The target was a C2 domain-containing protein from Pentapetalae.

Target sequence: MGEPLGLLQVTVIRGKKLAIRDFKSSDPYVIVKLGNESAKTKVINNCLNPVWDEELSFTLKDPAAVLALEVFDKDRFKSDDKMGHATLSLQPLISVARLRHVVRVSSGETTLRKVVPDSDNCVSRESTISCIDGEVVQSVWLKLCAVESGEIELKIKLIDPPGTKE

Starting minibinder sequence: GVSEEFIERIIEESRKKLREKGFNATFEVVTLDGRTHLVVEAVPINSSKKRVTHFILPLKPEDEGNAYVDVDVKDGLPSATIRRRKQ

Predicted starting complex, target first:
Amino acid sequence: MGEPLGLLQVTVIRGKKLAIRDFKSSDPYVIVKLGNESAKTKVINNCLNPVWDEELSFTLKDPAAVLALEVFDKDRFKSDDKMGHATLSLQPLISVARLRHVVRVSSGETTLRKVVPDSDNCVSRESTISCIDGEVVQSVWLKLCAVESGEIELKIKLIDPPGTKE
Amino acid sequence: GVSEEFIERIIEESRKKLREKGFNATFEVVTLDGRTHLVVEAVPINSSKKRVTHFILPLKPEDEGNAYVDVDVKDGLPSATIRRRKQ
């Protein structure tokens, strides 16, 4: 648990076909959690395909870290209704970041690893982990669990801590 | 970790499938935190320009005996992933 592994920038890009939770609308927002840290997006009123495009930042400390998302419908009179949840193992992203110094990546954008949909993850579409100008980025769609429908698109960037260059 | 037999099988399958797509491949086995990775270097066979592409294939114990290599080419750049067959 010593020094942080880096800064994790999670962009919550959009939701798609989110569940209807009220008889009239859903006002979705996303809570993103990493370890003891938590952040949330703004609420998008009356929309089942919201575009948040909102960057949330976390300190990455654990090489076995799991990112957790919970989607809620904002309710004015009662507790917010749950609209599903998902998790994403950050181990693939972290391993690419740690192995990129072994891989002599050429210029531009290079896809270094893929994470595919499987029964043991929430990934709904092929996810790529790429190196773009020295930065490790993962693009991913997550299928929401415990709900009849919904996906969330994320973009996750891992930024090394200062002084960890090769 | 994973057995040497599994590593060799994935290397041979990857080499064959990449060659079928027009690429020669070389492989390095790297262990990080007790996990085996193949670092793959792929070079086009029939190009006057030898653009080298790198990608990483993690080898997991739970895939042993039940995994295959899926090779894809997008915009002239090869990639591969390990997939597990359902029982």

All structures were computed, and each outcome came from comparing predicted interfaces rather than from measurement.

## Design 1

With phenylalanine 55 to lysine and proline 58 to tyrosine, the binder was predicted to be a looser partner than the starting design, which remained the incumbent. The original residues, both in the binder's third strand, had rested against target Leu112 and Arg113 respectively. The variant could not be placed reliably, and neither substitution could be blamed alone.

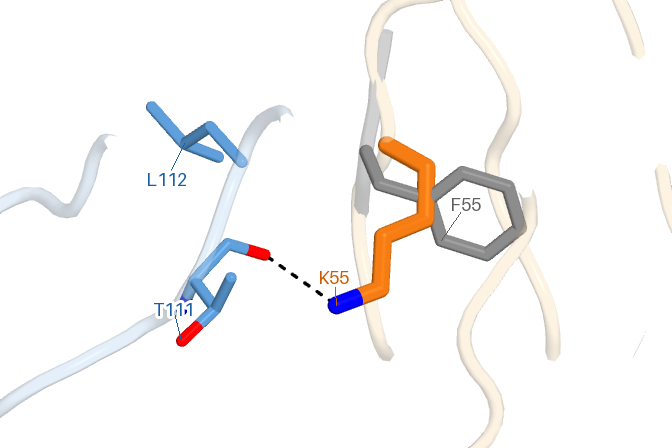
Phenylalanine 55 to lysine, with the old side chain in gray, the new one in orange, and target Thr111 and Leu112 in blue. Each close-up shows one of several predicted models, with close polar atoms joined by dashes; the description keeps to bonds found in a majority of the models.

## Design 2

Changing valine 30 to phenylalanine was expected to weaken the complex. The valine, in the binder's first strand, had only grazed target Leu99 and Val102. An aromatic ring may have been too bulky there, although no dependable structure emerged to show this.

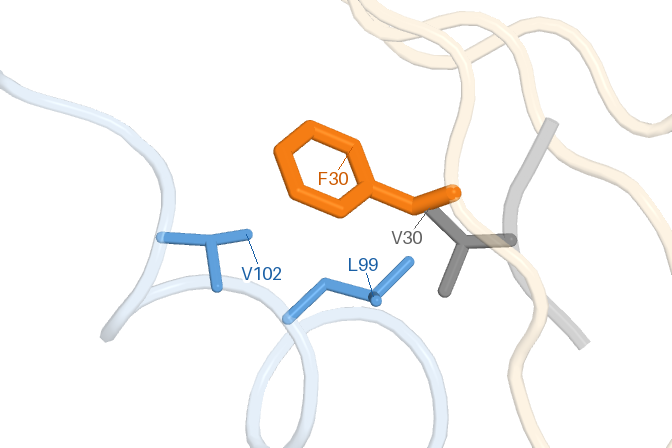
Valine 30 to phenylalanine, with target Leu99 and Val102.

## Design 3

When aspartate 33 to isoleucine and phenylalanine 55 to valine were introduced, the computed verdict was impaired binding. The pair removed a binder loop's salt bridge to target Arg98 and the ring that had lain against target Leu112. Either loss could have mattered, and the new contacts were uncertain.

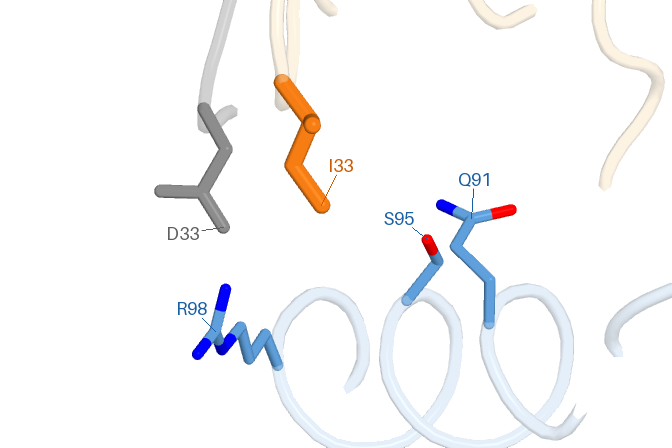
Aspartate 33 to isoleucine, with target Gln91, Ser95 and Arg98.

## Design 4

Set against the incumbent, the glutamate 28 to valine variant was inferior in predicted binding. The glutamate, in the binder's first strand, had only brushed target Val102, and the variant had no clear placement. The contacts did not explain the loss.

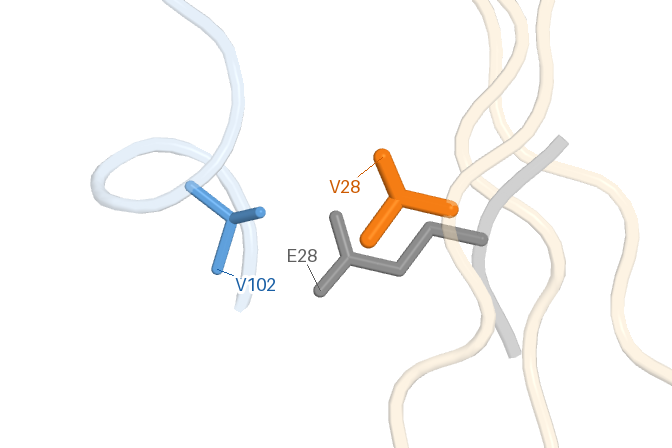
Glutamate 28 to valine, with target Val102.

## Design 5

Benchmarked against the incumbent, aspartate 33 to asparagine ranked lower for modelled binding and gave no trustworthy complex. Asparagine is close to aspartate in shape but has no charge, so this single substitution suggested that the binder loop's salt bridge to target Arg98 mattered.

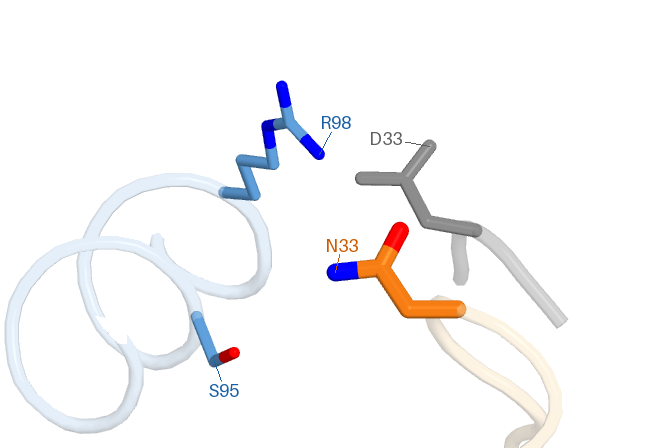
Aspartate 33 to asparagine, with target Ser95 and Arg98.

## Design 6

With valine 43 to aspartate and histidine 54 to isoleucine, predicted affinity decreased. Binder Val43, in the second strand, had made no lasting target contact, while His54, in the third, had leaned on target Val103. The variant's arrangement was unresolved, so an effect on the fold could not be separated from one on the interface.

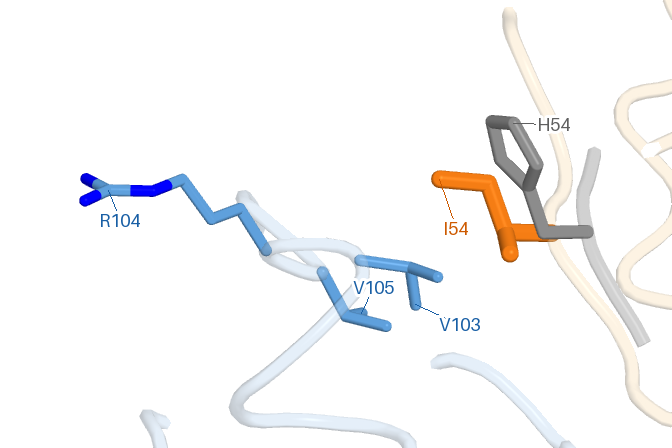
Histidine 54 to isoleucine, with target Val103, Arg104 and Val105.

## Design 7

Engineering in histidine 37 to asparagine and proline 58 to glutamine left the binder about as tight a predicted partner as before. Binder Asn37 kept the second strand's contact with target Leu99, and Gln58 added a hydrogen bond while still lying against target Arg113. Binder Lys74 lost its salt bridge to target Glu126, perhaps offsetting that gain. Neither substitution was kept.

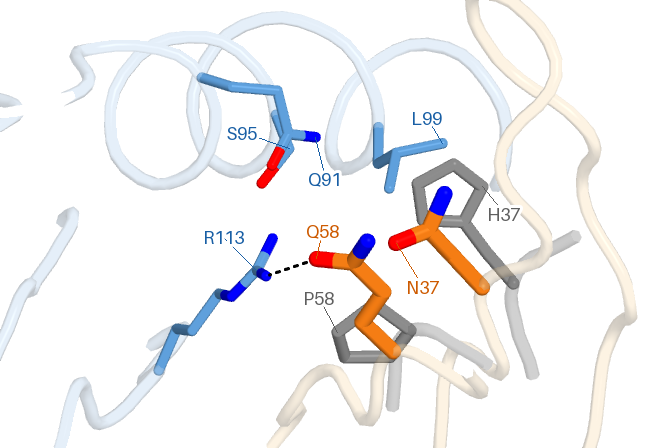
Histidine 37 to asparagine and proline 58 to glutamine, with target Gln91, Ser95, Leu99 and Arg113.

## Design 8

The valine 39 to tyrosine substitution was expected to weaken the complex. The valine, in the binder's second strand, had sat against Val103 on a target helix. That hydrophobic contact may have had no room for a large ring, but the tyrosine could not be located with confidence.

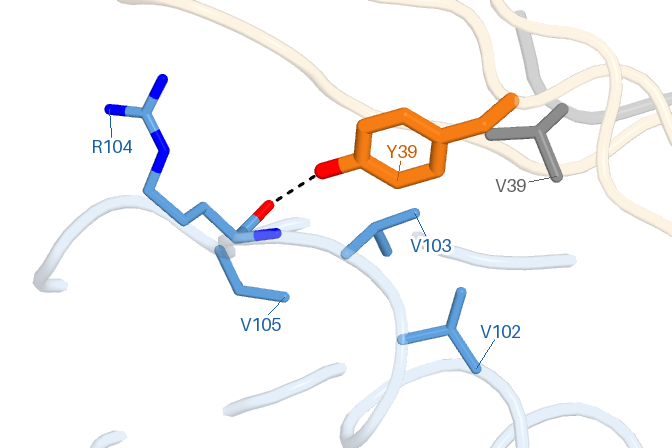
Valine 39 to tyrosine, with target Val102, Val103, Arg104 and Val105.

## Design 9

For phenylalanine 55 to glycine with arginine 84 to lysine, the predicted verdict was poorer binding. Glycine removed the side chain that had met target Leu112, and it generally destabilizes strands. In the binder's fifth strand, lysine kept the charge but may not have reproduced the arginine's salt bridges to target Asp118 and Asp120. No reliable complex emerged, and the starting design was still the incumbent.

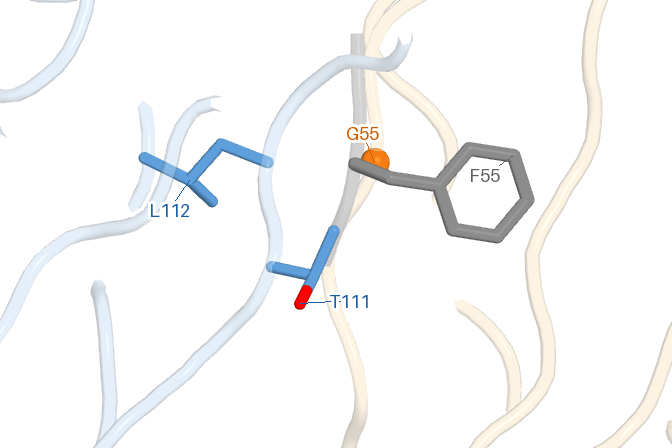
Phenylalanine 55 to glycine, overlaid on the earlier design's pose, with target Thr111 and Leu112.

## Design 10

The variant with arginine 35 to tyrosine and glutamate 41 to arginine was far superior to the incumbent in predicted binding, and both second-strand substitutions were carried forward. Binder Glu41 had lacked a steady partner, whereas Arg41 formed a salt bridge with target Glu109. Binder Tyr35 only skimmed target Gln91, against which the arginine had packed.

Contacts also shifted along the third strand. Binder Val52 and Thr53 met target Glu109 and Leu112 respectively, and binder His54 moved from target Val103 to Val105. Binder Ile56 lost target Val103, and binder Lys74 lost its bridge to target Glu126. Reversing the charge near an acidic target loop was a plausible cause of the gain, but it was not tested alone.

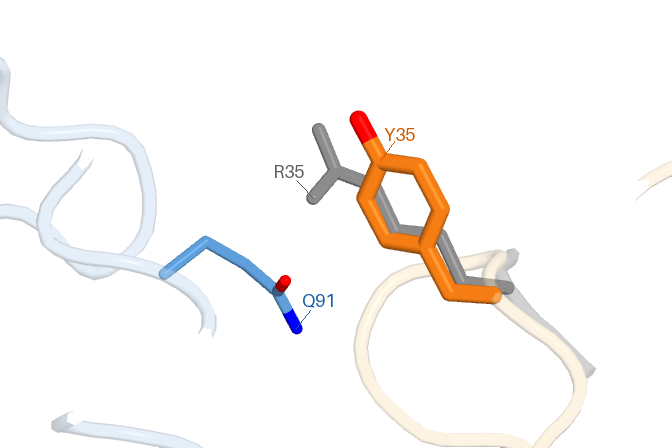
Arginine 35 to tyrosine, with target Gln91.

## Design 11

Compared with the incumbent, phenylalanine 55 to isoleucine ranked higher for predicted binding and was adopted. The isoleucine made less contact with target Leu112 than the ring had, so direct packing did not explain the gain. Its branched side chain may have suited the binder's strand better. Valine is also branched, but in design 3 it had come with the loss of binder Asp33.

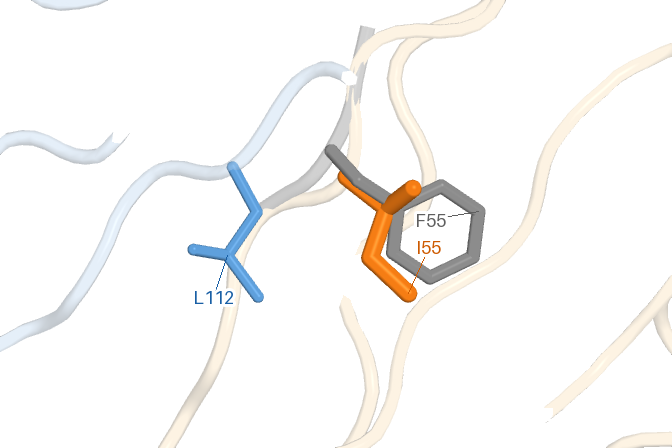
Phenylalanine 55 to isoleucine, with target Leu112.

## Design 12

After tyrosine 35 to arginine and aspartate 72 to glutamate, computed affinity was roughly maintained, and the incumbent stayed. Neither old residue had held a steady target contact. Binder Arg35 again met target Gln91, while Glu72, in the fourth strand, bridged to target Lys114 but also approached the like charge of target Glu126. Binder Leu32 lost contact with target Ser95. These gains and costs may have cancelled.

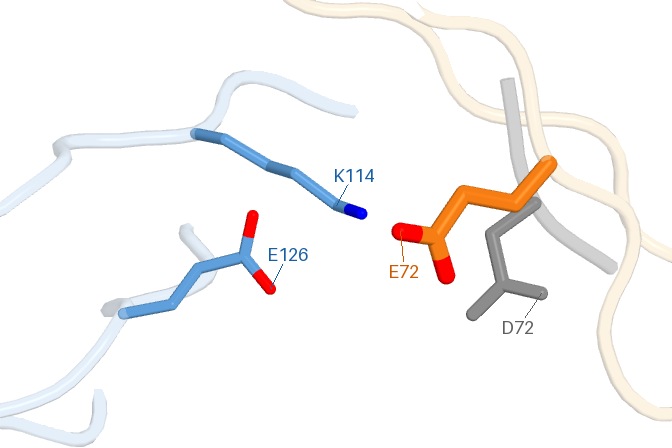
Aspartate 72 to glutamate, with target Lys114 and Glu126.

## Design 13

With tyrosine 35 to arginine and proline 58 to glutamate, the binder was predicted to be a tighter partner, and it became the incumbent. Binder Arg35 regained target Gln91, and Glu58 formed a salt bridge with target Arg113, where proline had offered only packing. Since the same arginine had brought no net gain in design 12, the new charge pair was the likelier contributor, though it was not isolated.

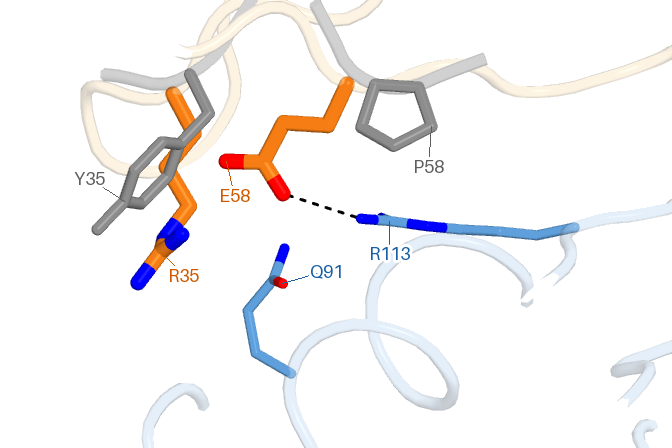
Proline 58 to glutamate and tyrosine 35 to arginine, with target Gln91 and Arg113.

## Design 14

Together, glutamate 58 to tryptophan and proline 78 to leucine were expected to weaken the complex greatly. The tryptophan gave up the salt bridge and scarcely reached target Arg113. Position 78, in the binder's fifth strand, only brushed target Leu112 with either side chain, while binder Thr53 and Leu77 lost their hold on that residue. Binder Arg41 recovered its lapsed bridge to target Glu109, and binder Val52 gained a backbone hydrogen bond to target Thr110, but these apparently did not compensate.

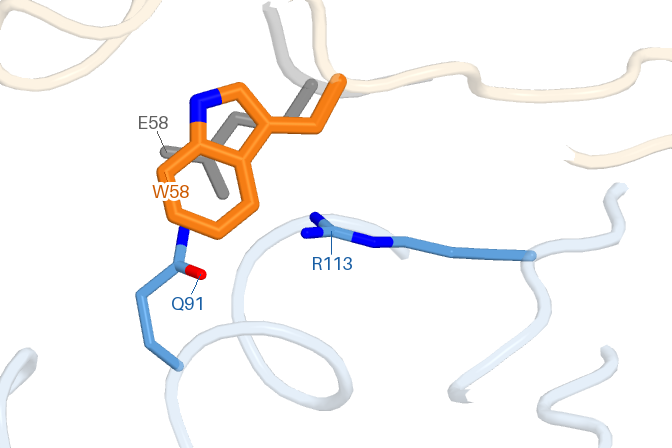
Glutamate 58 to tryptophan, with target Gln91 and Arg113.

## Design 15

When isoleucine 55 to phenylalanine and serine 79 to tyrosine were introduced, the modelled verdict was severely impaired binding. Binder Tyr79, in the fifth strand, still lay against target Lys114 but lacked the serine's hydrogen bond to it, which may have contributed. The decline came despite added packing of binder Phe55 on target Leu112 and binder Val39 on target Leu99.

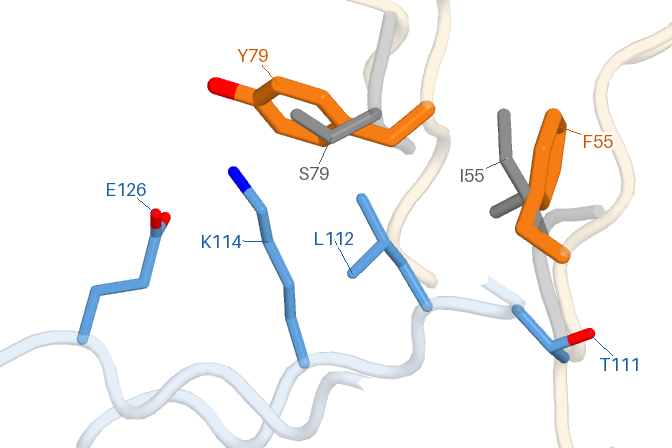
Serine 79 to tyrosine and isoleucine 55 to phenylalanine, with target Thr111, Leu112, Lys114 and Glu126.

## Design 16

The glutamate 28 to methionine variant was nearly indistinguishable from the incumbent in predicted binding and was not kept. The hydrophobic methionine settled against target Val103, which the glutamate had hardly reached. Binder Leu32 meanwhile lost contact with target Arg98, possibly an even trade.

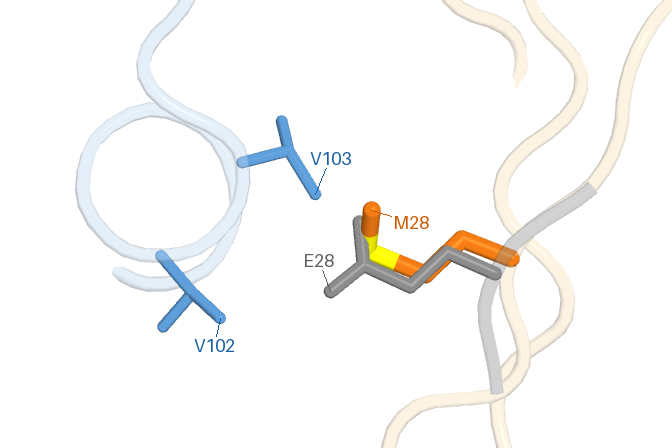
Glutamate 28 to methionine, with target Val102 and Val103.

## Design 17

Against the incumbent, leucine 77 to glutamate ranked lower for computed binding. The leucine, in the binder's fifth strand, had packed against target Leu112, whereas the glutamate merely grazed target Thr110. Trading a hydrophobic contact for a charge with no target partner probably accounted for the loss.

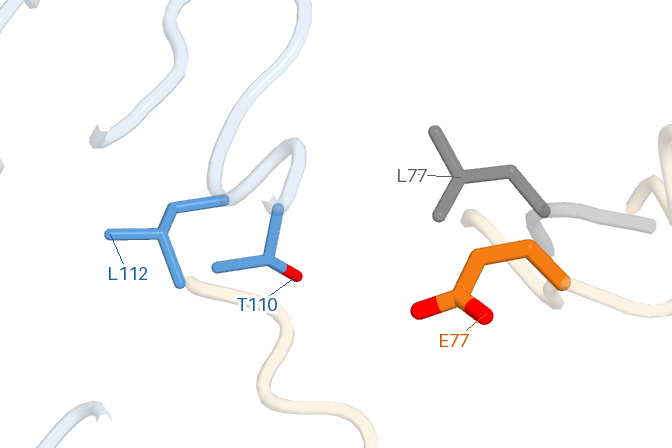
Leucine 77 to glutamate, with target Thr110 and Leu112.

## Design 18

With isoleucine 55 to phenylalanine alone, predicted affinity decreased, in agreement with design 11. The ring met target Leu112 again, but binder Leu77 lost that same partner and binder His54 lost its hydrogen bond to target Glu109. Phenylalanine may therefore have made its contact at the expense of its neighbors. The steeper fall in design 15 suggested that binder Tyr79 had carried a further cost.

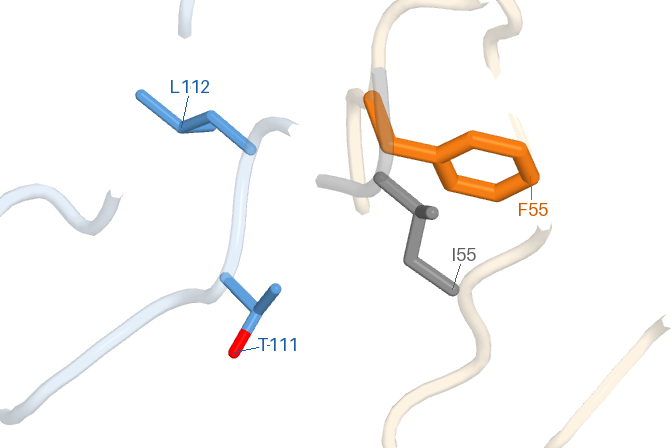
Isoleucine 55 to phenylalanine, with target Thr111 and Leu112.

## The resulting design

Design 13 was the best overall, with predicted binding far better than that of the start. It carried glutamate 41 to arginine, phenylalanine 55 to isoleucine and proline 58 to glutamate, with position 35 back at its original arginine.

Final sequence: GVSEEFIERIIEESRKKLREKGFNATFEVVTLDGRTHLVVRAVPINSSKKRVTHIILELKPEDEGNAYVDVDVKDGLPSATIRRRKQ

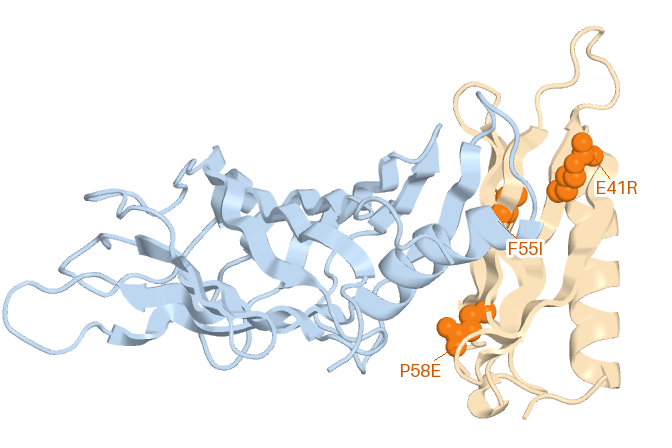
The whole final complex, with the target in pale blue, the binder in pale orange and side chains that differ from the start as orange spheres.

## What the target wants

The predictions favored a binder whose third strand paired with a target strand, through backbone hydrogen bonds from binder His54 and Ile56 to target Leu112, and from His54 to target Thr110. Beside this pairing, binder Val30, Leu32, His37, Val39 and Ile56 covered the hydrophobic helical surface formed by target Val96, Leu99, Val102 and Val103. Around target Leu112, the preference was for a hydrophobic leucine at binder position 77 and for isoleucine over phenylalanine at 55.

At the edges, the predictions favored complementary polar groups: acids at binder positions 33 and 58 facing target Arg98 and Arg113, and a small hydrogen-bonding serine at 79 facing target Lys114. Binder Arg35 rested on target Gln91, and binder Arg83 bridged to target Glu126. Arginine at binder position 41 accompanied the largest gain, although its bridge to target Glu109 did not persist in the final complex.

The predictions disfavored removing the charge at binder position 33, putting glutamate at 77 or valine at 28, and placing aromatic rings at 30, 39 or 55. Rings at 58 and 79 also fared poorly, though they were tried only alongside other substitutions.